The site on this PadR family transcriptional regulator from Actinomycetota posed a problem of mixed chemistry. Acidic side chains and arginines lay among small polar and nonpolar residues, spread over helix, strand and loop, and an antibody Fv had to accommodate both signs of charge across one surface.

Target sequence: MSRASVVLAALSGDPTSTSDLYDRVGYGTLVRVGLVAYEAFRAELVSLSDAGLAEGETPDDGPTMWRLREAPASSDDA

Starting Fv: VH: QVQLVQSGAEVKKPGASVKVSCKASGYIFTNNYSHWVRQAPGQGLEWMGRIVTNNGNTKYAPRLQDRVTMTRDTSTSTVYMELSSLRSEDTAVYYCARGYSSLTPMKYWGQGTTVTVSS VL: DVVMTQSPLSLPVTLGQPASISCKSSQSVLDYEGDARLNWFQQRPGQSPRRLIYEASLRSSGVPDRFSGSGSGTDFTLKISRVEAEDVGVYYCMQNLRTPYTFGQGTRLEIK

All structures and binding outcomes here were predicted in silico, not measured. Numbering is sequential along each chain and follows no antibody scheme. Binder residues carry the prefix VH or VL, and all others belong to the target.

In the starting model, VH T104, VH K107 and VL R51 gathered around target D50, while VL D35 and VL E55 formed salt bridges with R42. VL Y32 and VL E33 lay along the target loop from D61 to T64. VH Y100 rested against A51, G52 and R69, and VH L103 against G56 and W66.

VL Y32S was predicted to be strongly damaging relative to the starting design. The tyrosine, in CDR-L1, had lain against D61 and G62, and with serine the complex could not be modelled reliably. Losing a broad ring against the target loop may have been the cost in this background.

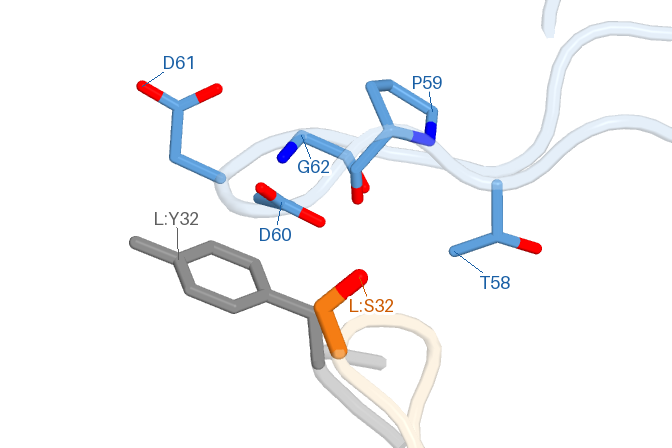
VL Y32S is overlaid on the earlier pose beside target T58 to G62, with the old side chain gray, the new one orange and target residues blue. Each close-up shows one of several predicted models, with close polar atoms joined by dashes; the text goes by what most predictions agree on, which may be fewer bonds.

The pair VH T30Y + VH K107Y was also predicted to be highly deleterious. VH T30 in CDR-H1 had made no stable contact, whereas VH K107 in CDR-H3 had formed a salt bridge with D50 and a hydrogen bond to its backbone. No dependable binding geometry emerged. Removal of the lysine's charge seemed the likelier cause, but this candidate could not separate the mutations.

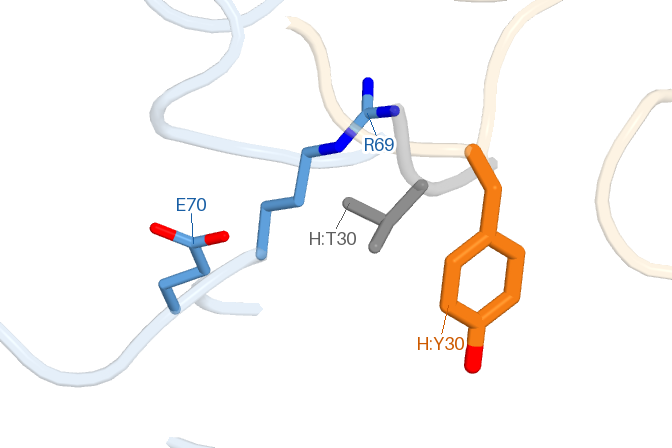
VH T30Y is superimposed on the earlier pose near target R69 and E70.

For VL D35I, in CDR-L1, the prediction was strongly advantageous. The aspartate had formed a salt bridge with R42; isoleucine gave that up but still packed against the arginine, while VL L58 lost its contact with V46. An exposed salt bridge often barely repays the cost of stripping water from its charges, so a nonpolar neighbour may have suited R42 better here. This candidate became the best design so far.

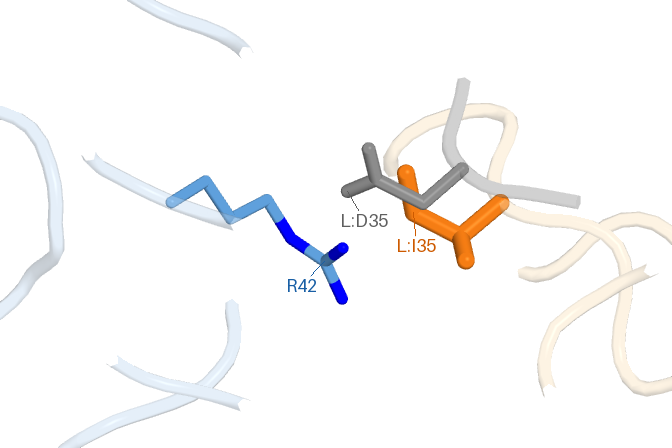
VL D35I is shown with target R42.

Made on that new background, VH S101Q was predicted to be severely damaging. The CDR-H3 serine had sat against S49 and hydrogen-bonded to it, and the glutamine variant could not be placed with confidence. Glutamine can also form hydrogen bonds, which suggested that its length was the difficulty.

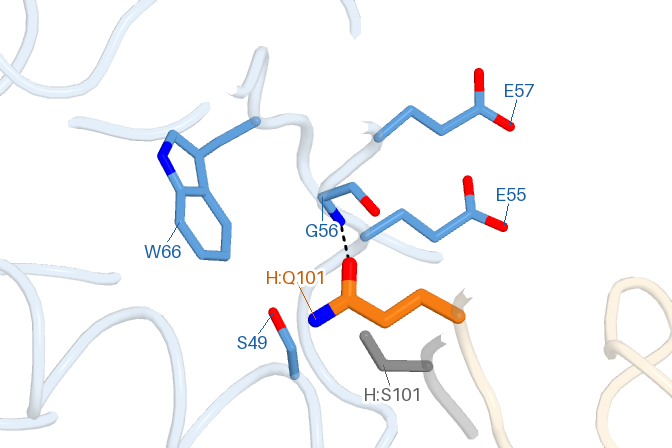
VH S101Q appears among target S49, E55, G56, E57 and W66.

VH Y100W, at the neighbouring position, was predicted to be neutral. Tryptophan preserved the packing against A51, G52 and R69 and the backbone hydrogen bond to R69, and it also reached P72. Either aromatic ring apparently covered the useful part of this patch. The added reach brought no evident gain, and tyrosine stayed.

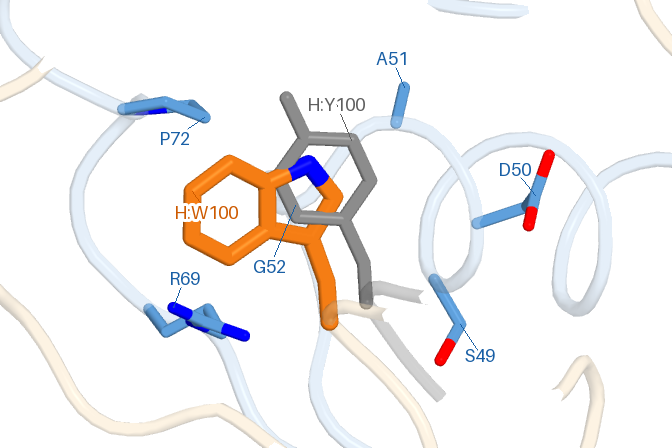
VH Y100W is drawn with target A51, G52, R69 and P72.

Shortening a CDR-L1 side chain through VL E33D was predicted to be deleterious. Like glutamate, aspartate touched P63 and hydrogen-bonded to both the side chain and the backbone of T64. The contacts therefore did not explain the decline, and glutamate was retained.

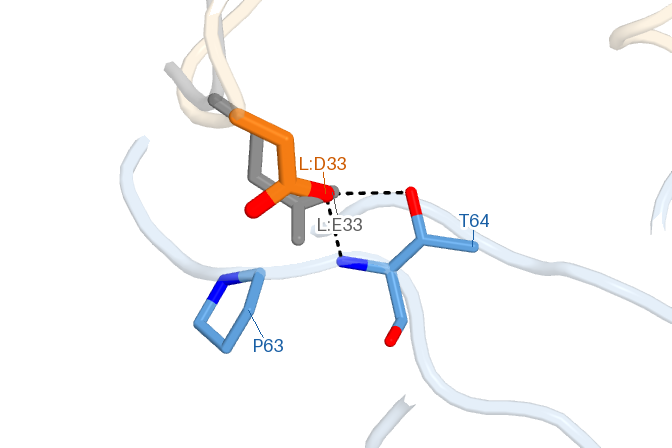
VL E33D is shown beside target P63 and T64.

Together, VH N31K + VL Y32S were predicted to be beneficial. The CDR-H1 lysine kept the asparagine's backbone hydrogen bond to R69 and added packing and a salt bridge with target E55, although it approached the positive R67. The serine exchanged the tyrosine's packing on D61, G62 and P63 for hydrogen bonds to the backbone of P59 and G62, and VL E33 gained packing against T64.

Both mutations were carried forward. Since VL Y32S alone had fared very badly in the starting design, its effect seemed to depend on context. The new lysine or the earlier VL I35 may have steadied an arrangement in which serine could reach the loop backbone, but neither member of the pair could be credited separately.

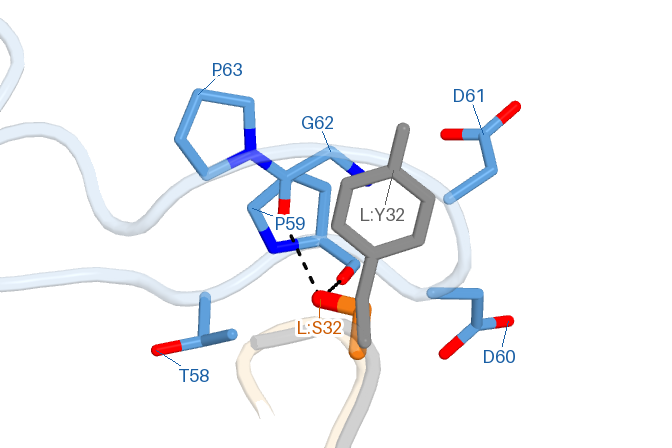
VL Y32S is shown along the target loop from T58 to P63.

A strongly damaging outcome was predicted for VH T104K + VH K107R. Both original CDR-H3 residues had packed against D50 and hydrogen-bonded to it, with the lysine also supplying a salt bridge. The variant gave no trustworthy model of the complex. More positive charge might seem to suit an aspartate, but with VL R51 already there, larger cations could have crowded or repelled one another. Either mutation might have been responsible.

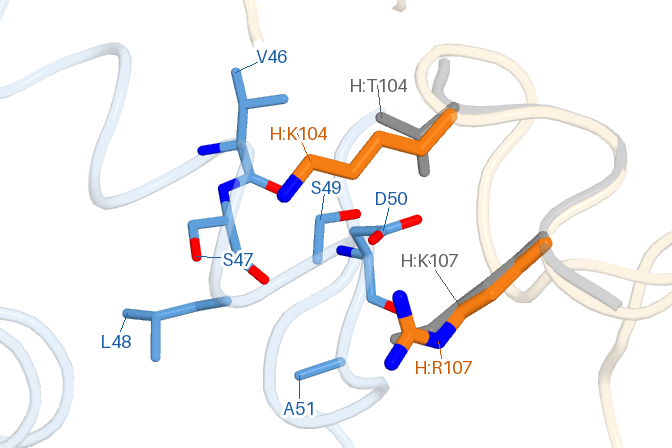
VH T104K + VH K107R are overlaid on the earlier pose beside target V46 to A51.

VH Y33N, in CDR-H1, was predicted to be highly deleterious. The tyrosine had hydrogen-bonded to E57 on a target strand, and without it the placement of the Fv became uncertain. Asparagine is polar but much shorter, and it probably could neither span that distance nor fill the space of the ring.

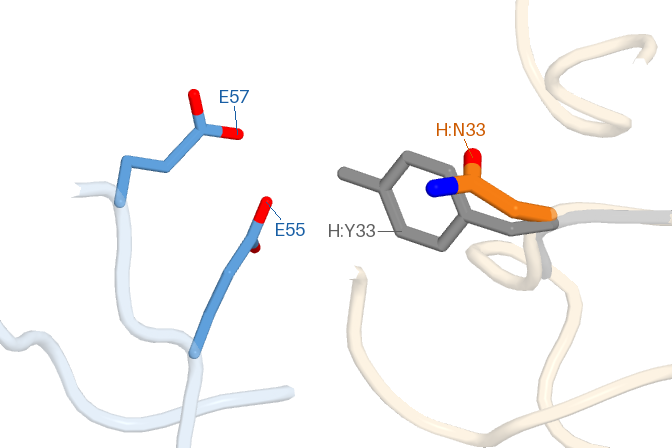
VH Y33N is laid over the earlier pose near target E55 and E57.

In CDR-L3, VL T99F was predicted to be tolerated, with no appreciable change. Neither threonine nor phenylalanine made a persistent contact with the target, so the extra hydrophobic surface apparently had no partner. The mutation was not kept.

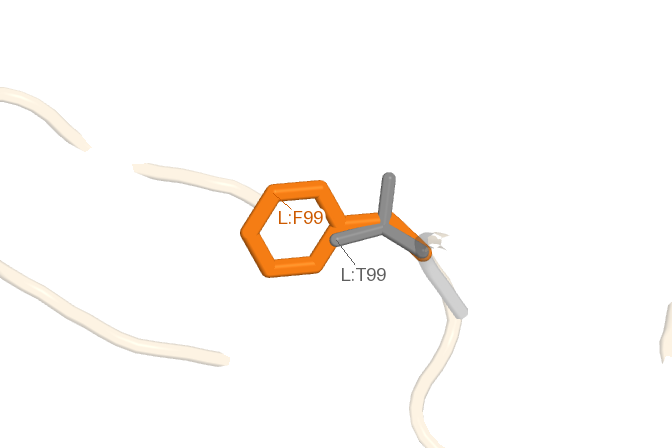
VL T99F is shown with no target residue near enough to draw.

The single mutation VH K107I was predicted to be severely damaging. Isoleucine has no ammonium group with which to reproduce the lysine's salt bridge to D50 or its hydrogen bond to that residue's backbone, and no reliable complex was obtained. This candidate isolated a position previously changed only in pairs. All those results were consistent with a need for lysine's particular combination of charge and shape.

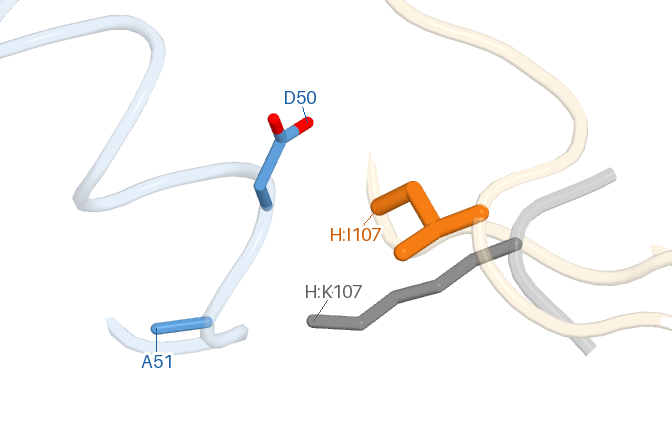
VH K107I is drawn next to target D50 and A51.

With VH S101L, the prediction was again strongly deleterious. Leucine removed the hydroxyl that had bonded to S49, and the binding geometry was left unresolved. A polar and a nonpolar replacement had now both fared badly, and both were larger than serine. This pointed to a tight space suited to a small hydrogen-bonding residue.

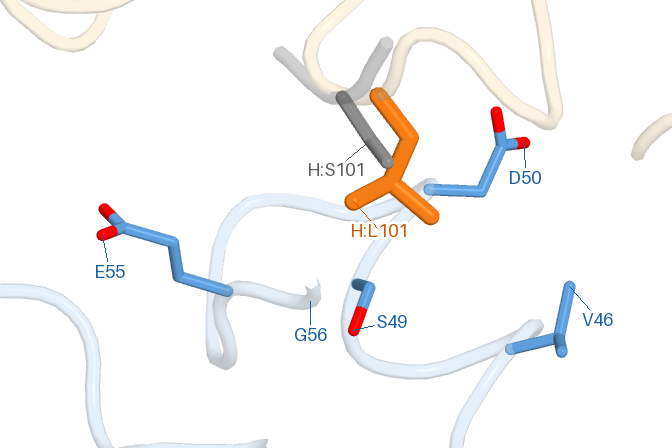
VH S101L appears with target V46, S49, D50, E55 and G56.

VH I28Y came out as neutral in the prediction. The CDR-H1 isoleucine had no lasting contact with the target, and tyrosine only grazed P72 and A73. Such a glancing contact at the rim probably buried too little surface to matter, and the best design so far was unchanged.

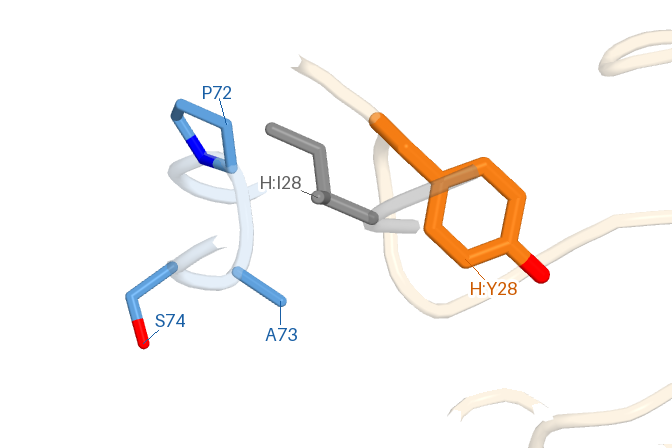
VH I28Y is shown near target P72, A73 and S74.

The conservative CDR-L1 mutation VL R37K was predicted to be advantageous. Arginine had hydrogen-bonded to T58 while lying close to the like charge of R42. Lysine lost that bond and remained near R42, so the local contacts offered no clear explanation. Its smaller charged group may have been easier to accommodate, and elsewhere VH K31 no longer sat close to R67, which may have eased some repulsion. The mutation joined the best design so far.

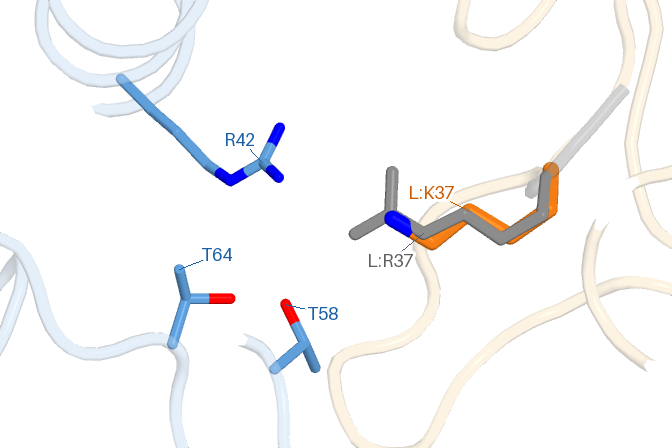
VL R37K is drawn with target R42, T58 and T64.

Against that design, VH F29S + VL E33D was predicted to be neutral. In CDR-H1, serine replaced the phenylalanine's packing on G52 and R69 with a hydrogen bond to R69. The aspartate kept the contact with P63 and the hydrogen bonds to T64 but no longer packed against the threonine. Elsewhere, VL L58 regained V46 and VH S101 lost its hydrogen bond to S49. The earlier penalty for VL E33D was not apparent, whether because of its partner or the changed background. Neither mutation was adopted.

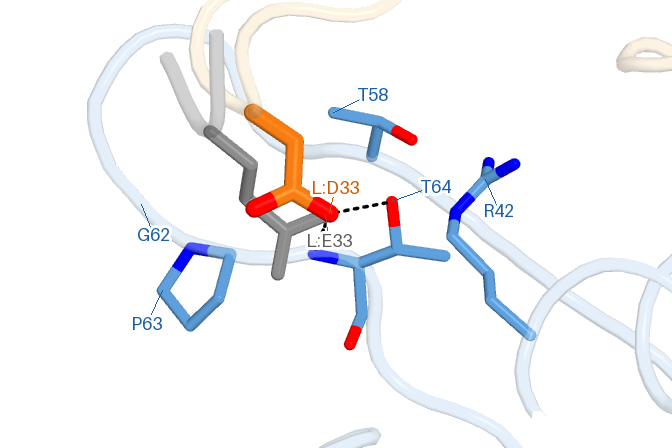
VL E33D appears among target R42, T58, G62, P63 and T64.

On its own, VH F29S was predicted to be tolerated, leaving the design about level. Packing against G52 and R69 again gave way to a hydrogen bond with R69, and VH K31 gained packing on target E55. The polar contact seemed a roughly even trade for the ring, which gave little reason to think that serine had masked a loss in the preceding pair. Phenylalanine remained.

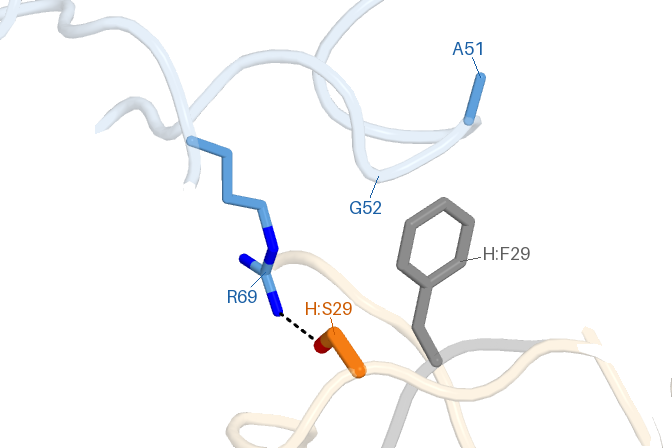
VH F29S is shown beside target A51, G52 and R69.

The framework mutation VL Y54G was predicted to be damaging. Tyrosine had covered V46 on the target helix, whereas glycine made no stable contact. VL L58 shifted from A43 to V46, and VH Y27 and VH F29 picked up P72 and A71, respectively. These adjustments apparently did not make up for removing an aromatic ring from a hydrophobic spot, and the candidate was set aside.

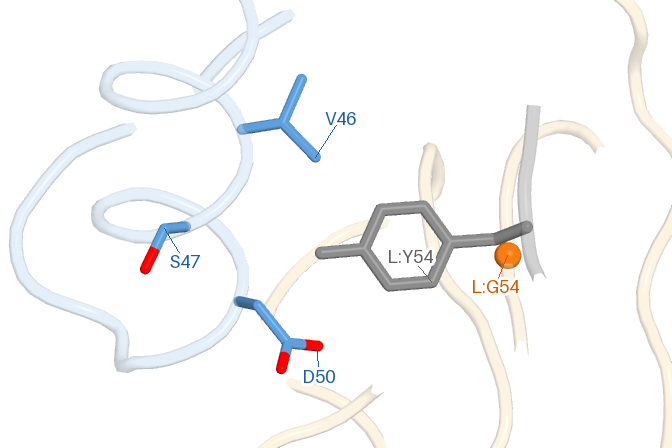
VL Y54G is drawn with target V46, S47 and D50.

For VL E55I, in CDR-L2, the predicted effect was strongly deleterious. Glutamate had formed a salt bridge with R42 and touched V46; isoleucine packed against A43 and V46 but could not pair with the charge. VL E33 gained contacts with T18 and R42, while VH Y100 lost its packing on R69 and VH K107 lost its packing on D50 and its bond to that backbone. With VL D35 already replaced, the glutamate had been the remaining salt-bridge partner of R42, and its removal seemed to disturb the wider interface. It was left in place.

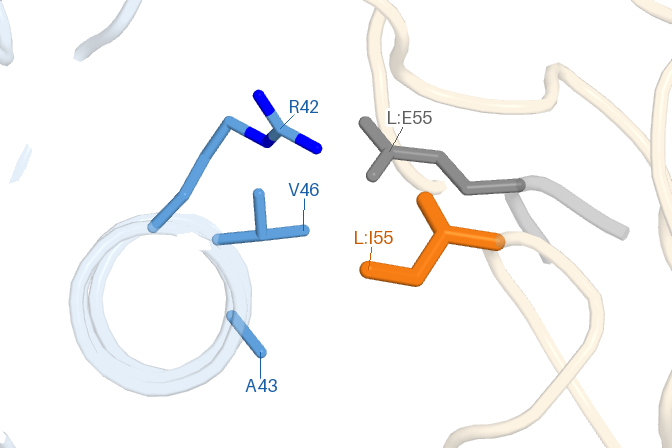
VL E55I is shown with target R42, A43 and V46.

The best design overall carried VH N31K + VL Y32S + VL D35I + VL R37K. It was predicted to bind far better than the starting Fv, and its interface was modelled with confidence.

Final Fv: VH: QVQLVQSGAEVKKPGASVKVSCKASGYIFTKNYSHWVRQAPGQGLEWMGRIVTNNGNTKYAPRLQDRVTMTRDTSTSTVYMELSSLRSEDTAVYYCARGYSSLTPMKYWGQGTTVTVSS VL: DVVMTQSPLSLPVTLGQPASISCKSSQSVLDSEGIAKLNWFQQRPGQSPRRLIYEASLRSSGVPDRFSGSGSGTDFTLKISRVEAEDVGVYYCMQNLRTPYTFGQGTRLEIK

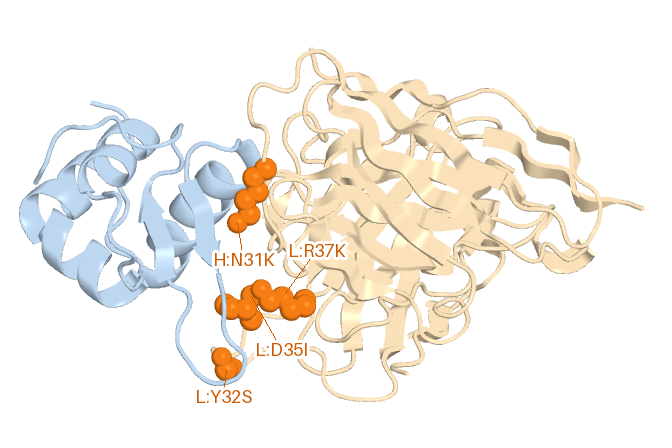
The whole final complex is shown with the target pale blue, the binder pale orange and the side chains that differ from the start as orange spheres.

Taken together, the predictions favored a binder that met the target's charges at specific points: lysine at VH 107 for D50, glutamate at VL 55 for R42, and a long hydrogen-bonding tyrosine at VH 33 for E57. They also favored a small serine at VH 101 against S49 and an aromatic ring at VL 54 over V46. Either tyrosine or tryptophan served at VH 100. VH T104 and VL R51 at D50, and VH L103 against G56 and W66, persisted in the interface but were never tested individually.

Around R42, the preferred companions for the glutamate were a nonpolar isoleucine at VL 35 and lysine in place of arginine at VL 37. Lysine at VH 31, facing target E55, and serine at VL 32, facing the loop backbone, were favored as a pair, while glutamate at VL 33 was the safer partner for T64. The predictions argued against enlarging VH 101, placing bulkier cations together around D50, removing the rings at VH 33 or VL 54, and exchanging the charges at VH 107 or VL 55 for hydrophobic side chains. New aromatic rings at VH 28 and VL 99, outside the main contact surface, offered no predicted gain.